# Mutating a nanobody against a helical lipoprotein surface

The site on this gammaproteobacterial lipoprotein poses a mixed chemical problem. Its largely helical surface sets nonpolar and aromatic side chains (Met69, Phe75, Tyr116, Tyr124) among acidic and polar ones (Glu62, Gln120, Glu123, Ser127), so a binder must cover the former without stranding the latter. All structures and binding outcomes here come from computation, not experiment.

Target sequence, possibly a single domain: MRPLTIDLHRLEYALDGRDTAEYYLDLENGEIRAVFPGEPAPGVMEKYDVQQDRYLQIEPLELAQSIAMREAFLFTQHDPIAHAVLSNALNGRKPLRTFDFKLEDFPETREAWLRYQTVQLREYAISWLHDNDLEPAGR

Starting nanobody: QVQLVETGGGLVQPGGSLRLSCTASGFIGPYRAMTWYRQAPGKQRELVAVIQSSRGNTNYTDSVRGRFTISRDNTKNMVYLQMNSLKPEDTAVYYCNVGFNTSWGQGTQVTVSS

Computed backbone of the complex, before any changes:
Amino acid sequence: MRPLTIDLHRLEYALDGRDTAEYYLDLENGEIRAVFPGEPAPGVMEKYDVQQDRYLQIEPLELAQSIAMREAFLFTQHDPIAHAVLSNALNGRKPLRTFDFKLEDFPETREAWLRYQTVQLREYAISWLHDNDLEPAGR
Amino acid sequence: QVQLVETGGGLVQPGGSLRLSCTASGFIGPYRAMTWYRQAPGKQRELVAVIQSSRGNTNYTDSVRGRFTISRDNTKNMVYLQMNSLKPEDTAVYYCNVGFNTSWGQGTQVTVSS
Repeated sequence: MRPLTIDLHRLEYALDGRDTAEYYLDLENGEIRAVFPGEPAPGVMEKYDVQQDRYLQIEPLELAQSIAMREAFLFTQHDPIAHAVLSNALNGRKPLRTFDFKLEDFPETREAWLRYQTVQLREYAISWLHDNDLEPAGR
Repeated sequence: QVQLVETGGGLVQPGGSLRLSCTASGFIGPYRAMTWYRQAPGKQRELVAVIQSSRGNTNYTDSVRGRFTISRDNTKNMVYLQMNSLKPEDTAVYYCNVGFNTSWGQGTQVTVSS
């Protein structure tokens, strides 16, 4: 286990994959850096022939994982209209965007989803840290 | 990714019982949702049961409600599916999953026939 202070909220955001940035964990200090399209990856400019193990890319959830999380959530829901509408959204084009859009029609379901997602992303982030021989430092 | 190993399947007569087990590798926290799916020949894999935490928040597909019970043992990284009053319609390969893991185990075959 590497003892680093890592911001779990930033890790969760990076793993969720909801923007176009790529995220990297700096293994020397535990900081998480965002790299937007058109920017060089971390460490590319630090040495003339850089081959360093300093930065670990934080791979976001794949689309299939993000869909599976929502399907499991919907399986716990008891509003048949919300279930039908949201399940259909997940089977269509742009399933995550459509899911988010349709959720606005179901405020109670939306609140339940946000709580469920928060818990599942935190658990995934902790697992991700363990898979990479890292310890969570707290928040 | 978490690796998953399902066991406990077999051939059973209608009305019988089986207990499926799933061992998950890696660190799985107590609030990570765990699920059972099944896939009959020629059909899509379907959710059967979900458990959101070690203390509850379970749900089941209607066709198994009252007959199947999902549970978990976080100290052993295991999830279980107790299947009672089995019917031929329950014949399928059963798979577990740890929330939204996209890697699947080999599954365990359950066959219910007279």

Numbering runs sequentially along each chain, without an antibody scheme. Each round mutates the binder of the incumbent, the best design so far, and is judged against it.

## Round 1: Pro30→Tyr and Asn59→Ser

Pro30 in CDR1 grazes target Glu123, and Asn59 in CDR2 hydrogen-bonds to the backbone of target Phe75. Predicted binding after these mutations is far worse than the incumbent's. No reliable pose emerges, leaving the cause unassigned.

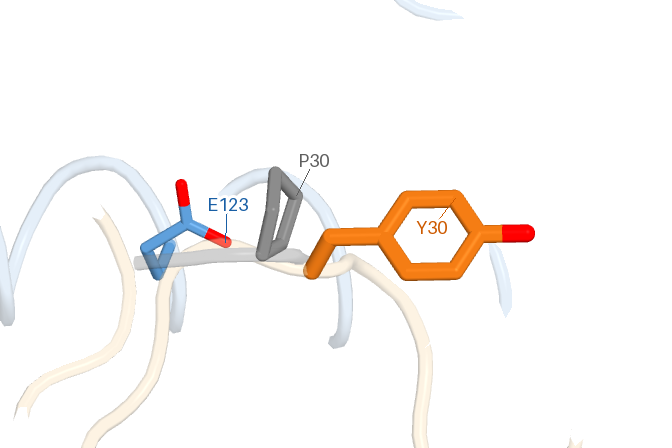
Pro30→Tyr overlaid on the earlier pose near target Glu123, with the old side chain gray, the new one orange and target residues blue. The close-ups each come from a single predicted structure, whose polar contacts are dashed; the discussion ignores those that don't recur across predictions.

## Round 2: Asn59→Thr and Phe100→Thr

Asn59 bonds to the target's Phe75 backbone, while Phe100 in CDR3 lies against target Leu61, Gln65, Ala68, Met69 and Tyr124. The computed binding call is a large loss. The pose is uncertain; a small, polar threonine may cover Phe100's patch poorly, but neither mutation is isolated.

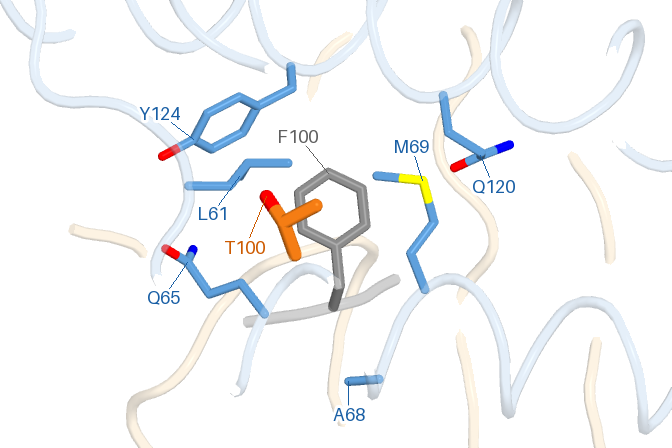
Phe100→Thr overlaid on the earlier pose, with target Leu61, Met69 and Tyr124.

## Round 3: Arg32→Met

Arg32 in CDR1 contacts target Glu123 and hydrogen-bonds to Ser127. The mutation gives a better predicted binder, which becomes the incumbent. Methionine gives up the bond but touches both Glu123 and Tyr124, suggesting that nonpolar packing matters more here than positive charge.

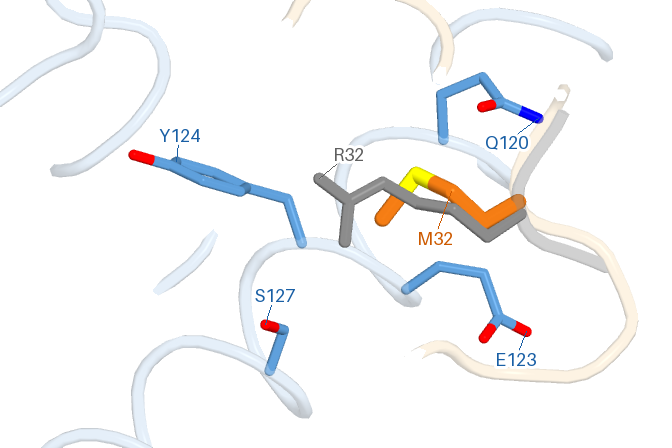
Arg32→Met beside target Glu123, Tyr124 and Ser127.

## Round 4: Tyr31→Phe

Tyr31 in CDR1 rests on target Glu123 and bonds through its backbone to Gln120. Once phenylalanine is in the sequence, expected affinity is lower. Both interactions persist and target Val119 is added, so the contacts do not explain the cost of removing the hydroxyl.

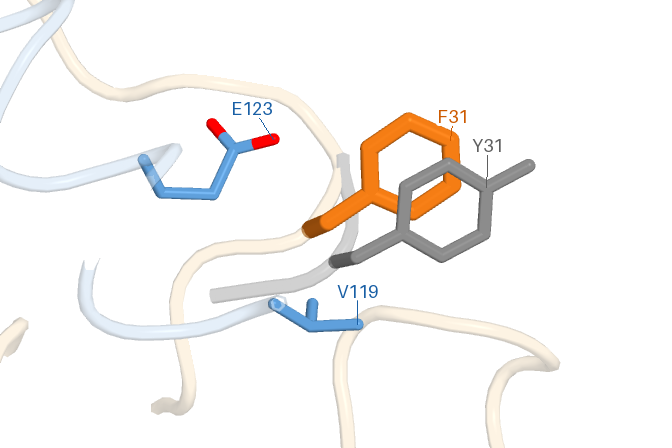
Tyr31→Phe beside target Val119 and Glu123.

## Round 5: Tyr31→His and Phe100→Leu

Tyr31 engages target Gln120 and Glu123, and Phe100 spans Leu61, Gln65, Ala68, Met69, Gln120 and Tyr124. With both replaced, modelled affinity slips. His31 retains tyrosine's contacts, while Leu100 covers only target Met69 and Tyr124 and gains a backbone bond to Gln65. Either mutation could be responsible.

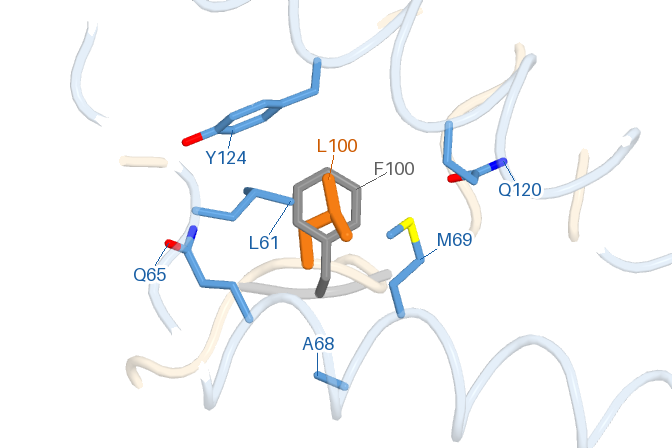
Phe100→Leu among target Gln65, Met69 and Tyr124.

## Round 6: Phe27→Ser

Phe27 in CDR1 lies on target Ile126 and His130, its backbone bonded to Ser127. Should serine replace it, recognition is predicted to deteriorate. Serine keeps the bond and touches Ser127 but reaches neither Ile126 nor His130, so lost ring packing is the likely cost.

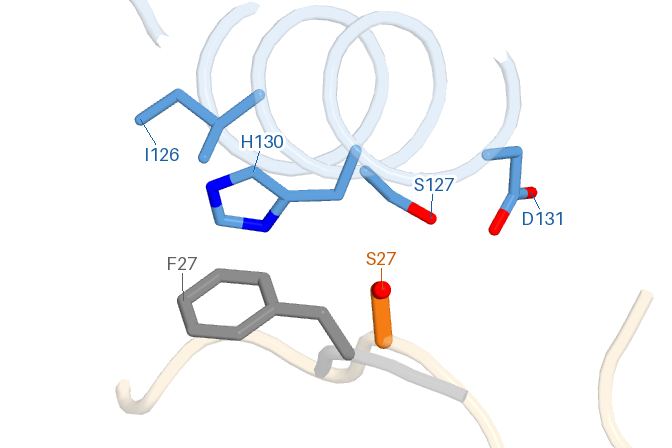
Phe27→Ser near target Ile126, Ser127 and His130.

## Round 7: Val50→Phe and Thr102→Lys

Val50 in CDR2 touches target Phe75 and Thr76, and Thr102 in CDR3 touches Ala64 and Gln65. Predicted binding of the double mutant is better than the incumbent's, and both mutations are carried forward. Phe50 extends to target Ala72 and Tyr116, Lys102 forms a salt bridge with Glu62, and binder Phe100 gains a backbone bond to Gln65. Fuller packing and charge pairing may both contribute.

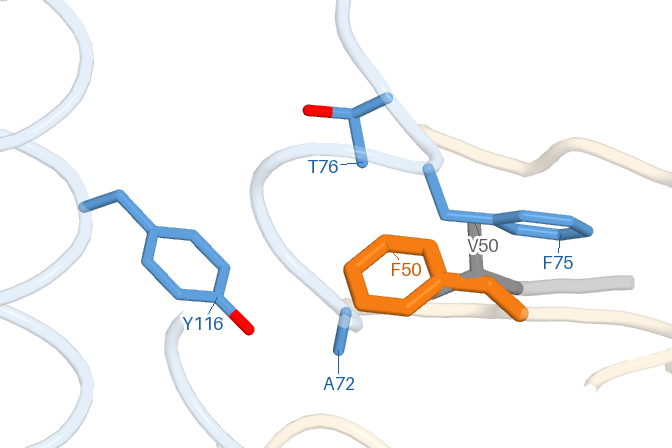
Val50→Phe among target Ala72, Phe75, Thr76 and Tyr116.

## Round 8: Gly29→His and Gln52→Met

Gly29 in CDR1 skims target Glu123, while Gln52 in CDR2 lightly touches Tyr116, Val119 and Gln120. The computed call against the target is a large loss. No dependable pose is found, so neither mutation can be singled out.

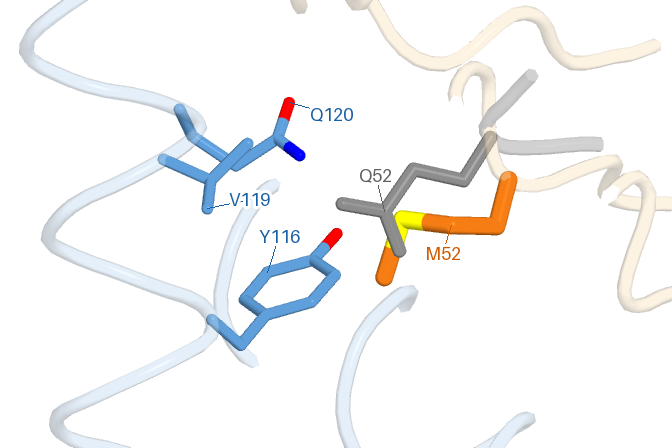
Gln52→Met near target Tyr116, Val119 and Gln120.

## Round 9: Phe27→Tyr

Phe27 covers target Ile126 and His130 and bonds to Ser127. Tyrosine brings essentially no change in predicted binding, and the incumbent stays. It preserves these interactions and adds packing on Ser127, while binder Gln1 gains a backbone bond to target Asp131. The ring appears to be what counts.

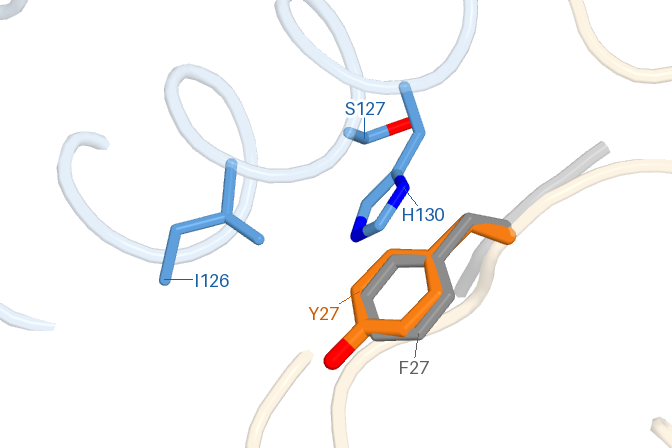
Phe27→Tyr beside target Ile126, Ser127 and His130.

## Round 10: Met32→Arg and Lys102→Glu

Met32 contacts target Glu123, and Lys102 pairs with Glu62 and touches Gln65. Once both mutations are in, expected affinity is far lower. The pose is unresolved, but arginine undoes the gain of round 3, and Glu102 would plausibly repel target Glu62.

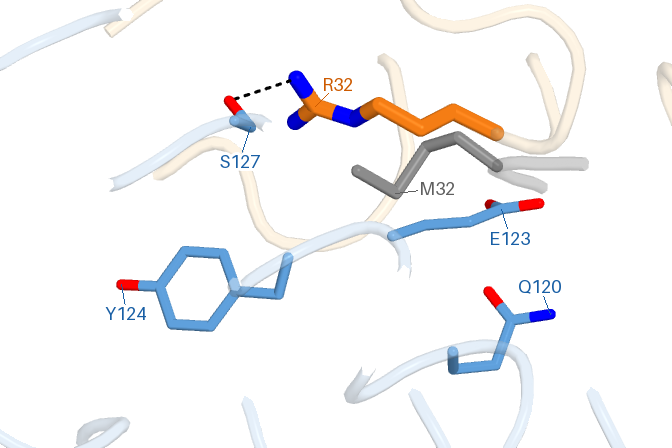
Met32→Arg near target Glu123, Tyr124 and Ser127.

## Round 11: Pro30→Met

Pro30 makes only glancing contact with target Glu123. Where methionine takes its place, modelled affinity slips. The contact stays marginal, and binder Leu47 loses target Ala72. Proline may serve mainly to shape CDR1.

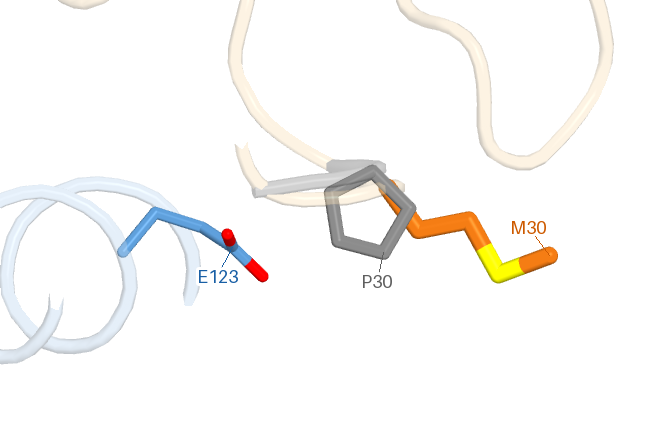
Pro30→Met near target Glu123.

## Round 12: Phe27→Met and Gln52→His

Phe27 engages target Ile126, Ser127 and His130, while Gln52 brushes Tyr116, Val119 and Gln120. Should both be replaced, recognition is predicted to deteriorate sharply. Met27 retains only His130, and binder Phe50 loses target Tyr116. New hydrogen bonds, from His52 to target Gln120 and from binder Gln1 to Asp131, apparently fail to compensate.

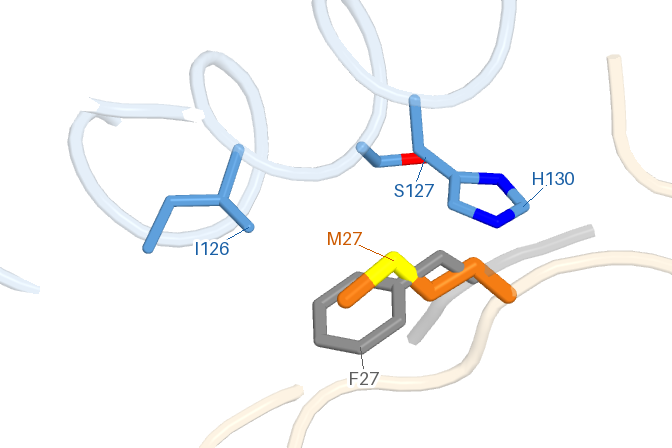
Phe27→Met near target Ile126, Ser127 and His130.

## Round 13: Gly29→Ala

Gly29 sits just within reach of target Glu123. Predicted binding after this mutation is far worse than the incumbent's. Alanine rests against Glu123, but binder Phe27 loses its backbone bond to target Ser127. Even a methyl group may displace the loop, which would also fit the histidine result in round 8.

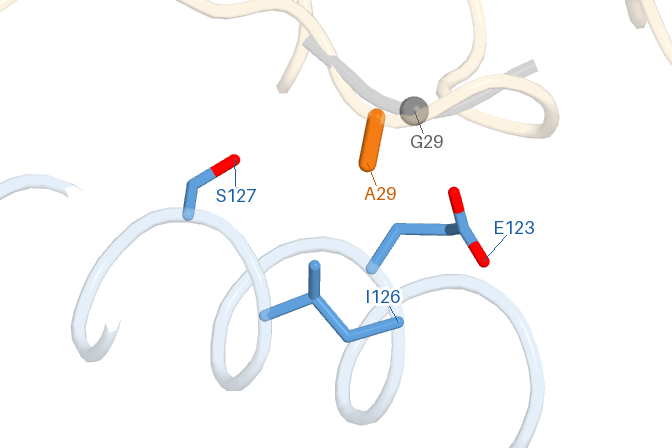
Gly29→Ala near target Glu123, Ile126 and Ser127.

## Round 14: Phe50→Val and Gln52→Gly

Phe50 covers target Ala72, Phe75, Thr76 and Tyr116, and Gln52 skims Tyr116, Val119 and Gln120. The computed binding call is a loss. Val50 reaches only Ala72 and Phe75, Gly52 makes no lasting contact, and binder Leu47 loses Ala72. Shrinking both side chains probably leaves this patch underfilled.

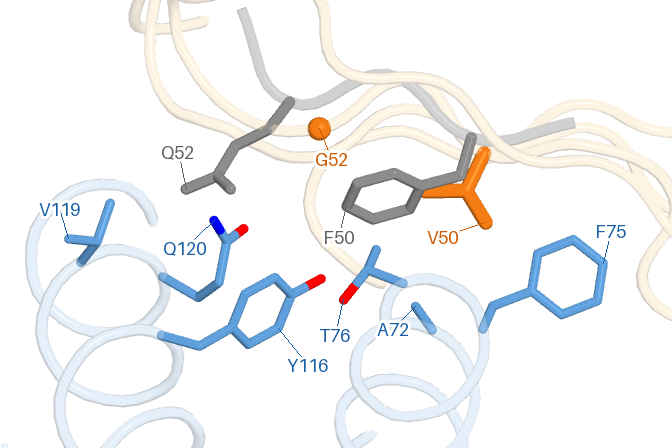
Phe50→Val and Gln52→Gly near target Phe75, Thr76 and Tyr116.

## Round 15: Asn59→Ser and Phe100→Leu

Asn59 touches target Phe75 and bonds to its backbone. Phe100 contacts target Ala68, Met69, Ala72 and Gln120, with a backbone bond to Gln65. The pair gives a better predicted binder, the new incumbent.

Ser59 lies against Phe75 and Thr76 without the hydrogen bond, while Leu100 keeps its bond and meets Leu61, Met69 and Tyr124. Binder Gln1 gains a backbone bond to target Asp131, and binder Leu47 loses Ala72. Smaller side chains may seat better here, though neither is tested alone. Both appeared in earlier losing pairs, so the accompanying mutation or the background seems to matter.

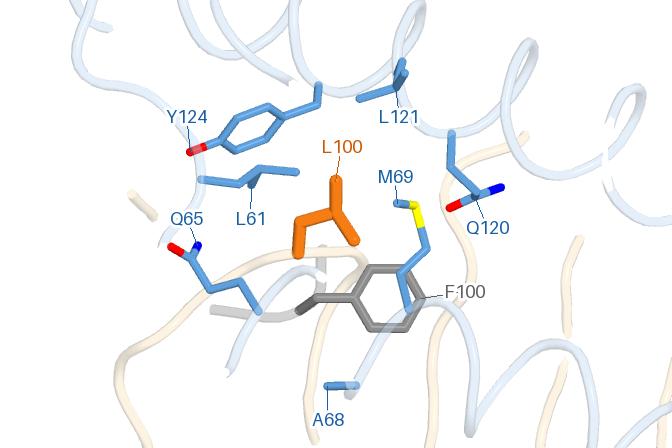
Phe100→Leu among target Leu61, Gln65, Met69 and Tyr124.

## Round 16: Tyr31→Ser and Met32→His

Both residues contact target Glu123, and Tyr31's backbone bonds to Gln120. Once serine and histidine are in the sequence, expected affinity is far lower. No credible pose results; reduced nonpolar cover along this helix is one possible cause.

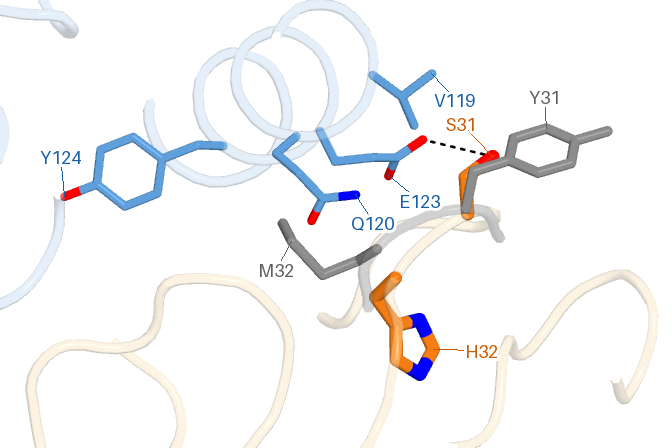
Tyr31→Ser and Met32→His near target Gln120, Glu123 and Tyr124.

## Round 17: Ser59→Tyr and Lys102→Gln

Ser59 touches target Phe75 and Thr76, while Lys102 pairs with Glu62 and contacts Gln65. Where both are mutated, modelled affinity falls steeply. Tyr59 keeps the same neighbours, and Gln102 trades the salt bridge for hydrogen bonds to target Tyr124 and the Glu62 backbone. Despite some added packing elsewhere, binder Ala33 and Leu100 lose their backbone bonds, and Gln52 leaves target Tyr116. Lost charge, added bulk or both may shift the pose.

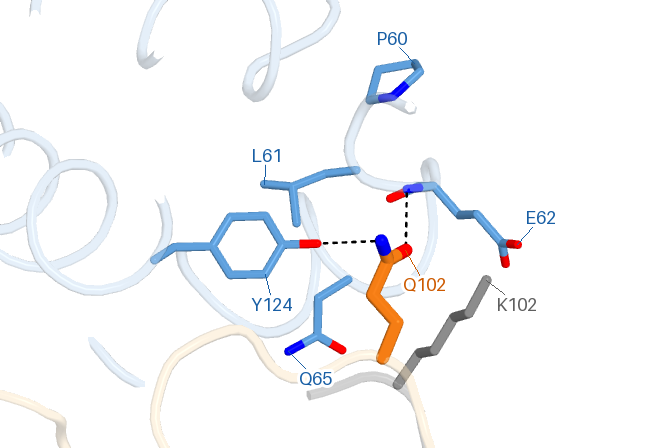
Lys102→Gln among target Leu61, Glu62, Gln65 and Tyr124.

## The final design

The best design is that of round 15, carrying Arg32→Met, Val50→Phe, Asn59→Ser, Phe100→Leu and Thr102→Lys. It is predicted to bind far better than the start, with a confidently modelled interface.

Final nanobody: QVQLVETGGGLVQPGGSLRLSCTASGFIGPYMAMTWYRQAPGKQRELVAFIQSSRGNTSYTDSVRGRFTISRDNTKNMVYLQMNSLKPEDTAVYYCNVGLNKSWGQGTQVTVSS

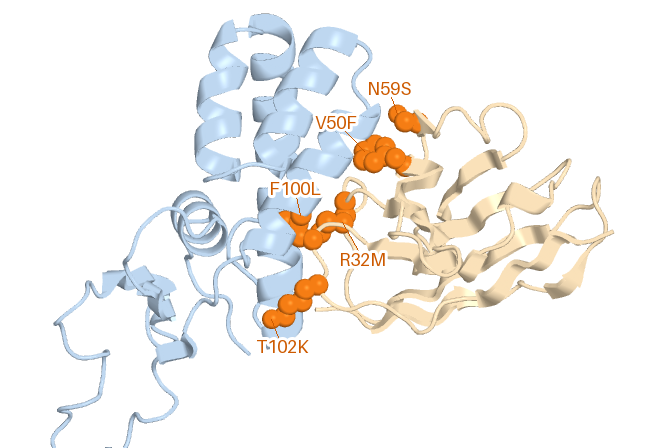
The final complex, with the target pale blue, the binder pale orange and side chains that differ from the start as orange spheres.

## What this target asks of a binder

Along the target helix from Tyr116 to His130, the predictions favor an aromatic ring at binder position 27, tyrosine at 31 and methionine over arginine at 32. They also favor keeping Gly29 and Pro30, which probably position the backbone bonds from binder residues 27, 31 and 33 to target Ser127 and Gln120.

Around target Phe75, the favored combination is a large hydrophobic residue at binder position 50, glutamine at 52 and a small serine at 59, supported by framework Leu47 and Thr61. In CDR3, it is a hydrophobic residue at 100 against target Met69 and Tyr124, with lysine at 102 opposite Glu62. These preferences rest on paired mutations and are less certain individually.

The predictions argue against adding a side chain at binder position 29 or removing the ring at 27 and, more tentatively, against threonine at 100 or giving up the positive charge at 102. Extra contacts alone are a poor guide, especially when existing backbone hydrogen bonds are lost in exchange.